# Reviewing a minibinder against a bacterial Fido domain

The binder covered a mixed surface on a bacterial Fido domain-containing protein, where nonpolar side chains from several helices lay among charged residues and loops. The starting design, a 94-residue minibinder, met this surface mainly with its N-terminal loop and its first, third and fourth helices.

All structures and binding outcomes here were computed rather than measured, so each effect should be read as a prediction.

Target sequence: MIDHAEEPLTEDITKELHRILKQGTKDSTLARFAVGDYKKRANVVGGKATAKSGEVPTRMNSLLLRYEALDTVSIETIIEFHYNFERIHPFQDGNGRVGRLVALKECLRYDIVPFIIEDSKKAFYYRGLSEWETEKGYLTDTCLAMDRIPSKN

Starting binder sequence: QHPWDDDDADDRARRRGDRFMPVRLPRRSRDGRLELDFSFEVLDVPEQRAFVERFLRNFRAGRATLNDYLRLLLYVNDSRVWRYITAIILDDRQ

Predicted starting complex, target first:
Amino acid sequence: MIDHAEEPLTEDITKELHRILKQGTKDSTLARFAVGDYKKRANVVGGKATAKSGEVPTRMNSLLLRYEALDTVSIETIIEFHYNFERIHPFQDGNGRVGRLVALKECLRYDIVPFIIEDSKKAFYYRGLSEWETEKGYLTDTCLAMDRIPSKN
Amino acid sequence: QHPWDDDDADDRARRRGDRFMPVRLPRRSRDGRLELDFSFEVLDVPEQRAFVERFLRNFRAGRATLNDYLRLLLYVNDSRVWRYITAIILDDRQ
Repeated sequence: MIDHAEEPLTEDITKELHRILKQGTKDSTLARFAVGDYKKRANVVGGKATAKSGEVPTRMNSLLLRYEALDTVSIETIIEFHYNFERIHPFQDGNGRVGRLVALKECLRYDIVPFIIEDSKKAFYYRGLSEWETEKGYLTDTCLAMDRIPSKN
Repeated sequence: QHPWDDDDADDRARRRGDRFMPVRLPRRSRDGRLELDFSFEVLDVPEQRAFVERFLRNFRAGRATLNDYLRLLLYVNDSRVWRYITAIILDDRQ
């Protein structure tokens, strides 16, 4: 049994995931990577601006409050949260991996079979993130088409 | 520019020290335990093998936490190992 998988998603959990992610890298001691903390400097992904560093705490708090207020959570809800997380891009780096780990944790929380984006499918996943505002199906189809975790028997 | 590239750079740094590891999907042995279908020898680093074994021992004893699971996945950092370990966890939750 995995303890704490069912805990509500919080800002502290996302920061802890970032800290865990960076522990095994040479960057873990460099202040510019803000390990376990939100970004200090602006970043750009997919050719688009993300949240300004000063806005990140407010934007993340708002996202988490809206998500945790939902009465029901489906796989599509988790995918949409993932997209919004990536649009904020709250950390200096590692946002994709932290965001995918959050999605996996939330799938376990709600007894949803998780998706894992394999390296060979990363281009489809990145396109899905880039195209979300015009077509959500690119990301959702990519996530749902991934090889599923094998079930018992 | 890769649109979401900050992951790839970090992943590549970790993977430079790793070797390819073929992983089969889990099966059950005759005594009902899930089998690792790869030898632990296919993990490139003996410390990774020991870490997986310790995690599985703690998990079966009911002492594994979410953080233990996430640290395992990040440390090994291979989607086939992710699938394998997650399958064991989902089997237990049923």

Each mutant was compared with the working design, the best binder up to that point.

## Arginine 93 to histidine

Benchmarked against the working design, the arginine 93 to histidine mutant ranked about equally for predicted binding. In helix 4, Arg93 had formed a salt bridge with target Asp111 and a hydrogen bond to the backbone of target Leu108. The shorter histidine only grazed them, though added packing along helix 3 may have compensated. The edit was not kept.

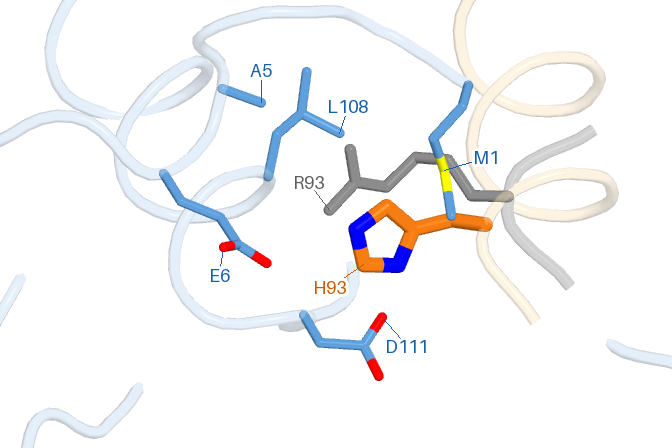
Arginine 93 to histidine near target Leu108 and Asp111, with the old side chain gray, the new one orange and target residues blue. Each close-up shows one of several predicted models, with close polar atoms joined by dashes; the discussion ignores those that don't recur across predictions.

## Leucine 70 to arginine

Changing leucine 70 to arginine weakened predicted binding. Leu70, in helix 3, had packed against target Leu17, and the mutant could not be placed reliably on the target. A long, charged side chain probably suited this nonpolar spot poorly. Leucine stayed.

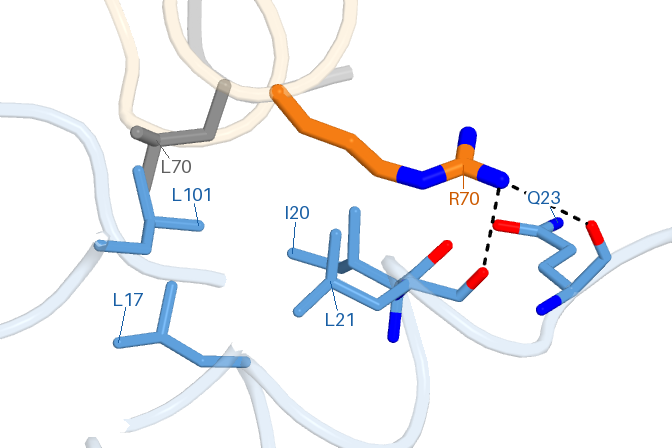
Leucine 70 to arginine beside target Leu17, Ile20, Leu21 and Leu101.

## Glutamine 48 to arginine

With glutamine 48 changed to arginine, the binder was predicted to associate more readily. Neither side chain held a steady target contact from this helix 2 position, so direct contacts did not explain the gain. Elsewhere, binder Asp7 gained a salt bridge with target Arg97, and helix 4 added packing on target Ile116 and Ile149. This mutant became the working design.

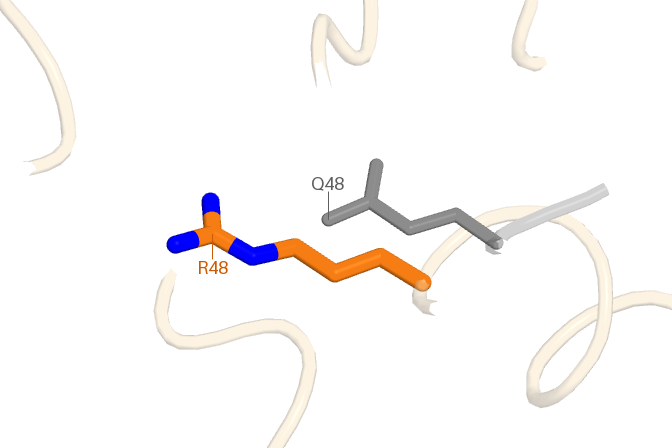
Glutamine 48 to arginine, with no target residue close enough to be drawn.

## Tryptophan 82 to proline

Tryptophan 82 to proline produced much tighter predicted binding. Trp82, in helix 4, had rested on target Leu101, Leu104 and Ile116, whereas proline touched only Ile116. The binder shifted its pose: its Asp8 replaced Asp7 as a partner of target Arg97, and its Arg12 gained a salt bridge with target Asp27. Removing the bulky ring, or stiffening the backbone, may have let the whole binder settle more favorably. The edit was carried forward with Arg48.

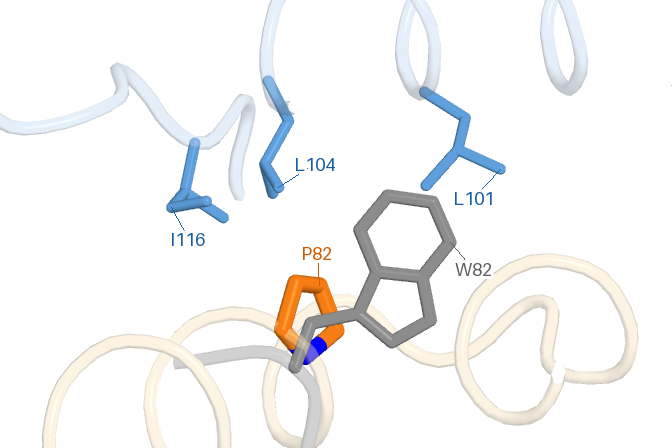
Tryptophan 82 to proline against target Leu101, Leu104 and Ile116.

## Arginine 48 to leucine

Relative to the working design, arginine 48 to leucine greatly weakened the modeled association. In the shifted pose, Arg48 had donated a hydrogen bond to the backbone of target Leu21, which a leucine side chain cannot do. Leu48 found no steady contact, the binder moved again, and its Asp8 lost the salt bridge to target Arg97. Arginine, having outperformed both glutamine and leucine, was retained.

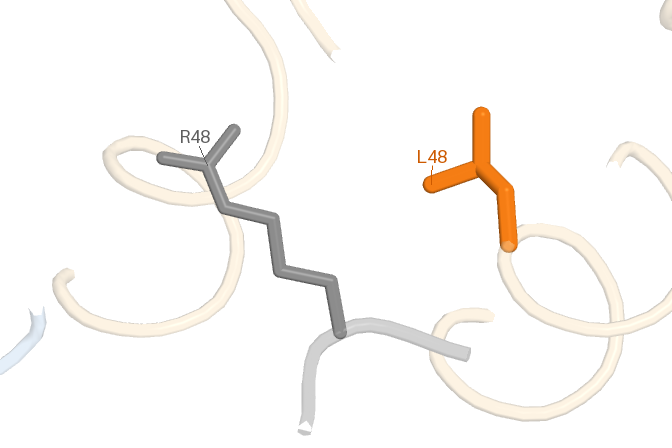
Arginine 48 to leucine, with the old binder laid onto the new pose and no target residue close enough to be drawn.

## Arginine 12 to isoleucine

The predicted effect of arginine 12 to isoleucine on affinity was strongly detrimental. From helix 1, Arg12 had packed on target Phe33 and bridged to target Asp27 and Asp93, despite the like charge of target Lys22 nearby. The mutant had no dependable pose, plausibly because isoleucine lacked both the reach and the charge to pair with those acids. It was discarded.

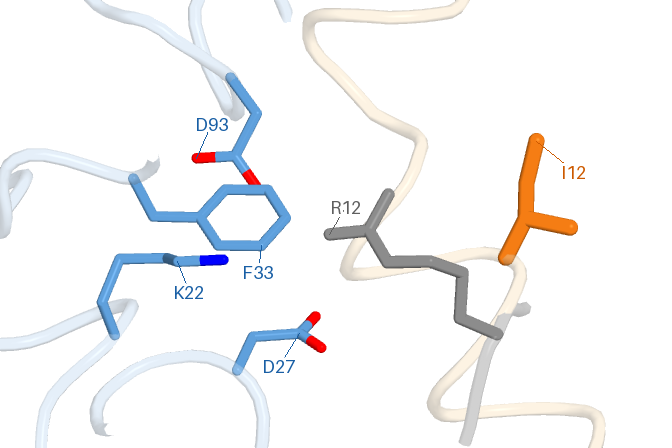
Arginine 12 to isoleucine, overlaid on the earlier pose near target Lys22, Asp27, Phe33 and Asp93.

## Glutamate 47 to lysine

The glutamate 47 to lysine mutant ranked far below the working design for predicted binding. Glu47, in helix 2, had only brushed target Gln23 and Gly24, yet reversing its charge left the binder's placement uncertain. Such light contacts did not account for the loss, and the edit was dropped.

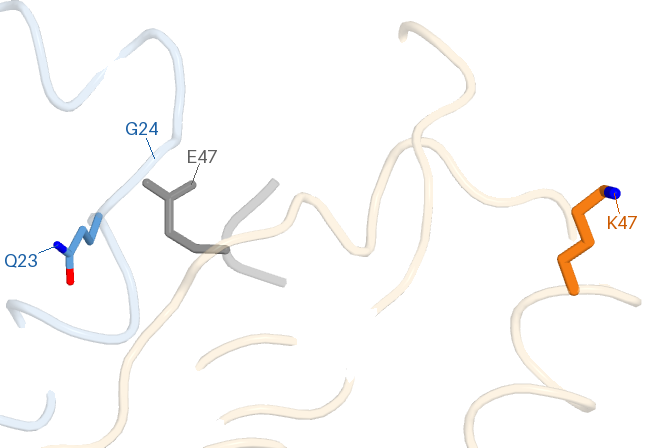
Glutamate 47 to lysine, overlaid on the earlier pose beside target Gln23 and Gly24.

## Leucine 66 to glutamate

Replacing leucine 66 with glutamate sharply weakened predicted binding. Leu66, in helix 3, had packed on target Ala5, and no reliable complex emerged for the mutant. A carboxylate is costly to strip of water, which may have made it a poor partner for that small nonpolar side chain. Leucine remained.

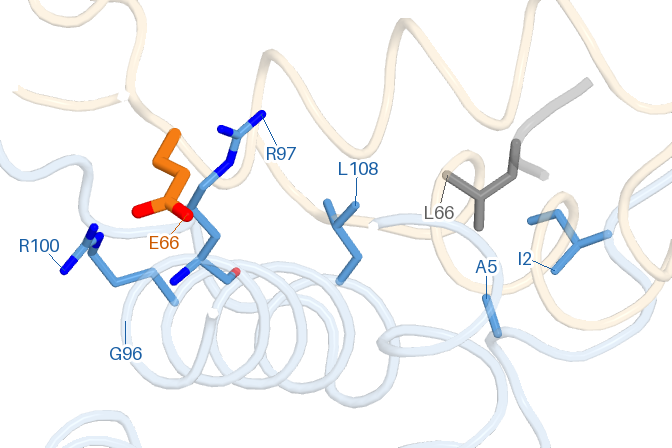
Leucine 66 to glutamate, overlaid on the earlier pose near target Ile2, Ala5 and Leu108.

## Valine 45 to isoleucine

With valine 45 changed to isoleucine, the binder was expected to associate about as readily as before. This loop residue had packed on target Gly24, and the slightly longer isoleucine also reached target Thr25. The extra carbon fitted without evident benefit, so valine stayed.

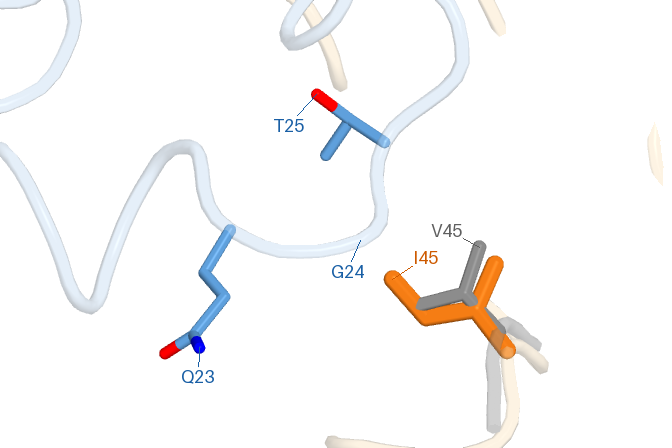
Valine 45 to isoleucine beside target Gln23, Gly24 and Thr25.

## Proline 3 to glutamate

Proline 3 to glutamate produced much weaker predicted binding. Pro3, in the N-terminal loop, had lain against target Gly46, and the mutant took up no convincing pose. Proline restricts the backbone and may have helped position the neighboring binder Trp4, though the added charge could also have mattered. The edit was rejected.

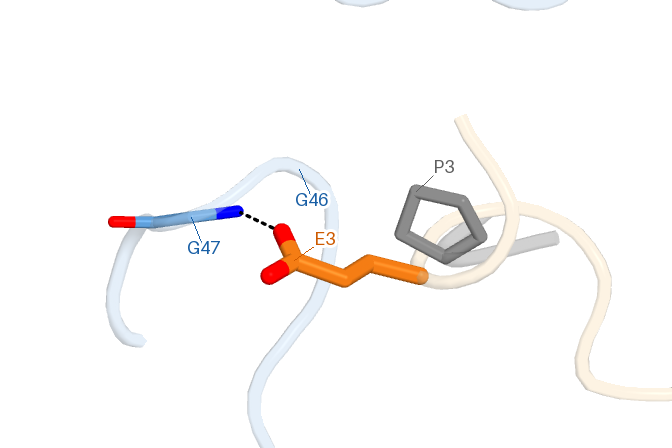
Proline 3 to glutamate next to target Gly46 and Gly47.

## Glutamate 47 to proline

Relative to the working design, glutamate 47 to proline greatly weakened the predicted association. As with lysine, the binder could not be placed with confidence, and Glu47's faint contact with target Gln23 and Gly24 offered little explanation. Both replacements removed a negative charge, and proline may also have disturbed helix 2. Glutamate was kept.

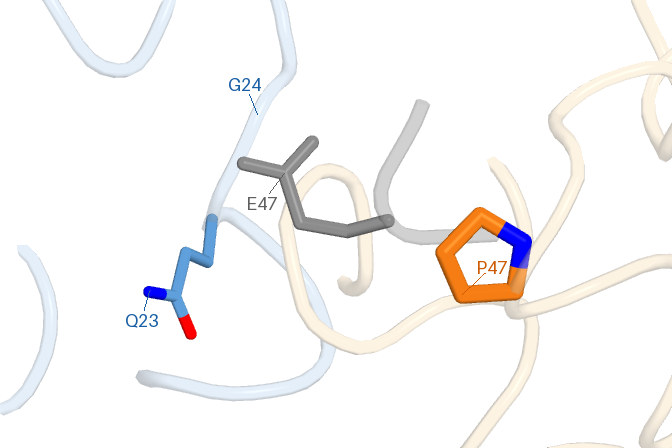
Glutamate 47 to proline, overlaid on the earlier pose beside target Gln23 and Gly24.

## Arginine 93 to glutamate

Little effect on affinity was expected from arginine 93 to glutamate. By this stage Arg93 formed salt bridges with target Glu6 and Asp111 and also contacted target Leu108, while glutamate held no steady contact. Together with the histidine mutant, this suggested that those bridges contributed little, perhaps because water competes well near the end of a chain. The working design was unchanged.

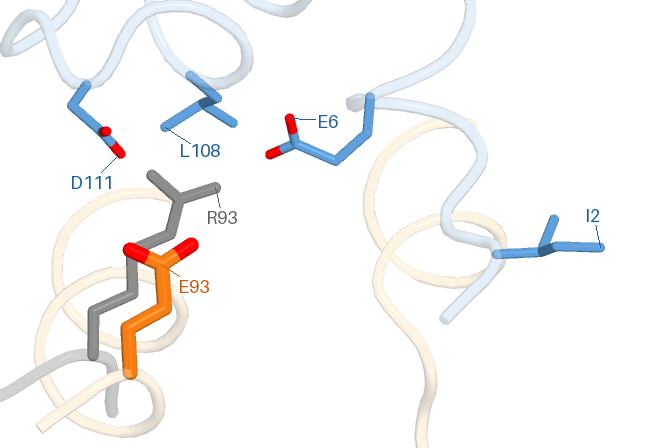
Arginine 93 to glutamate near target Glu6, Leu108 and Asp111.

## Aspartate 6 to glycine

The aspartate 6 to glycine mutant ranked about level with the working design for predicted binding. In the N-terminal loop, Asp6 had packed on target His89 and hydrogen-bonded to it. Glycine gave up those contacts, while binder Pro3 picked up packing on target Tyr126. The hydrogen bond appeared dispensable, but the edit was not adopted.

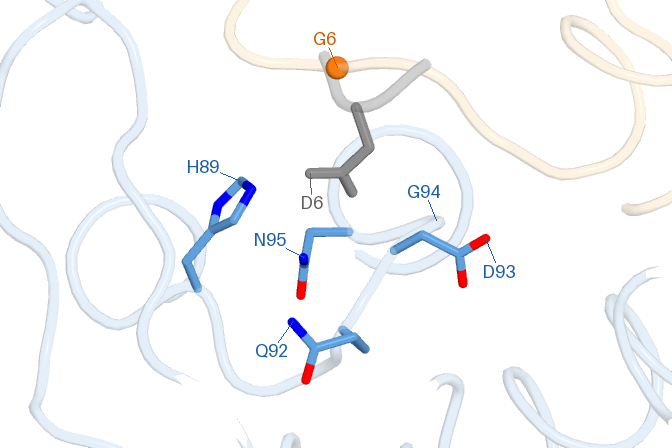
Aspartate 6 to glycine near target His89, Asp93 and Asn95.

## Leucine 70 to isoleucine

Changing leucine 70 to isoleucine severely weakened predicted binding. Leu70 had by then come to pack on target Lys105, whereas isoleucine lay on target Leu104 in a shifted pose. Binder Asp5 and Asp8 lost their salt bridges to target Arg100 and Arg97, respectively. Isoleucine is equally nonpolar but branches closer to the backbone. Since arginine had also fared worse, leucine's particular shape probably mattered, and it stayed.

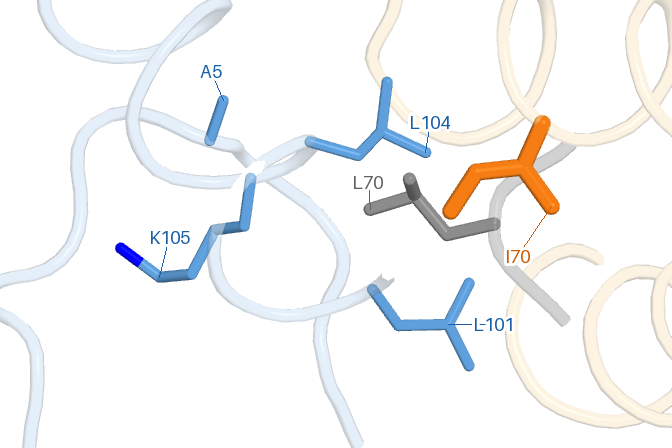
Leucine 70 to isoleucine among target Leu101, Leu104 and Lys105.

## Leucine 66 to phenylalanine

With leucine 66 changed to phenylalanine, the binder was predicted to associate about as readily as the working design. The ring extended leucine's contact with target Ala5 to target Ile2, Asp3, His4, Lys105 and Leu108, while binder Leu74 lost its packing on target Leu21. Given the glutamate result, this position seemed to need nonpolar character more than size. The edit was not carried forward.

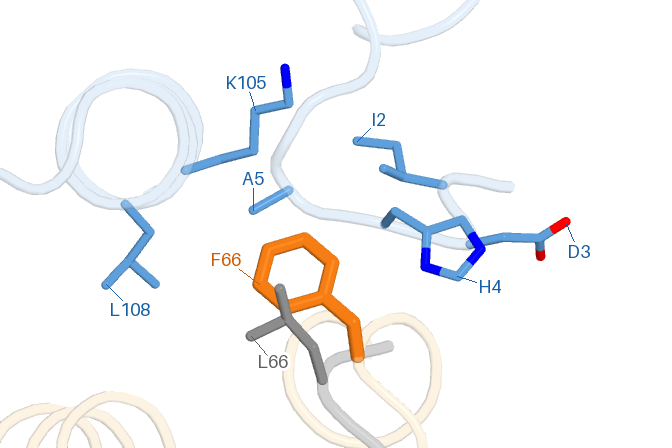
Leucine 66 to phenylalanine against target Ile2, His4, Ala5, Lys105 and Leu108.

## Tyrosine 75 to histidine

Tyrosine 75 to histidine produced essentially unaltered predicted binding. Tyr75, in helix 3, had packed on target Ile20 and hydrogen-bonded through its backbone to target Arg97. Histidine lost that bond but kept the packing, which suggested that a smaller ring could serve. Tyrosine was retained.

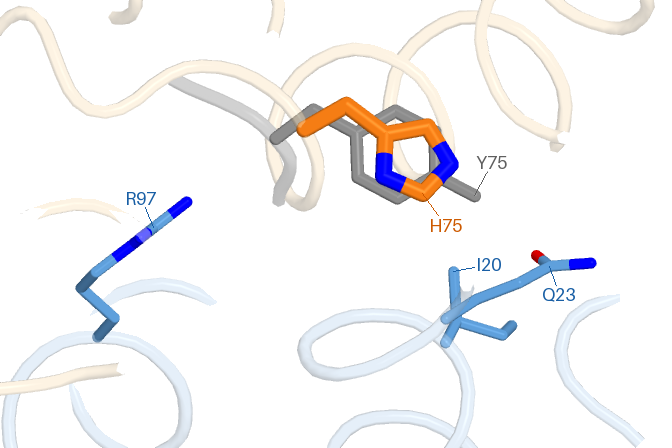
Tyrosine 75 to histidine near target Ile20, Gln23 and Arg97.

## What the predictions favored

The best design carried glutamine 48 to arginine and tryptophan 82 to proline. Its predicted binding was far better than the starting design's, with a confidently modeled interface.

Final binder sequence: QHPWDDDDADDRARRRGDRFMPVRLPRRSRDGRLELDFSFEVLDVPERRAFVERFLRNFRAGRATLNDYLRLLLYVNDSRVPRYITAIILDDRQ

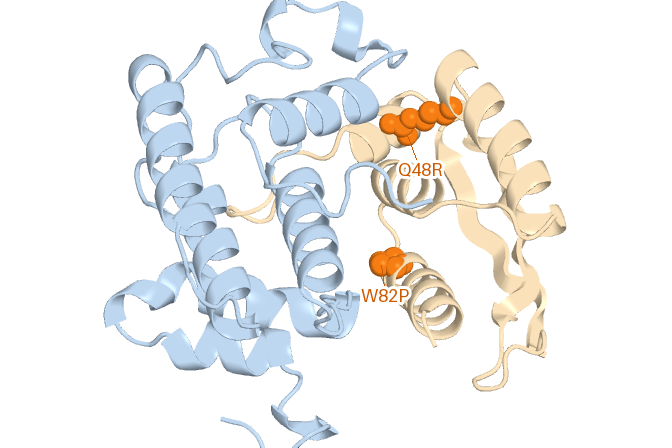
The whole final complex, with the target pale blue, the binder pale orange and the side chains that differ from the start as orange spheres.

The predictions favored a nonpolar face on binder helices 3 and 4, with leucine at 70, leucine or phenylalanine at 66, and proline rather than tryptophan at 82, against target Ile116. Binder Leu73 and Leu74 covered the target's patch around Leu21 and Leu101, and Trp4 packed near target Tyr126 and Leu129, although none of these binder residues was edited.

Around that face, the models favored binder Arg12 for target Asp27 and Asp93, Arg48 for the target Leu21 backbone, and acidic residues opposite target Arg97 and Arg100. Binder Pro3 and Glu47 were worth preserving despite their light contacts, while positions 6, 45, 75 and 93 tolerated the replacements tried. The changes to avoid were glutamate at 3 or 66, arginine or isoleucine at 70, lysine or proline at 47, and aliphatic replacements for the arginines at 12 and 48.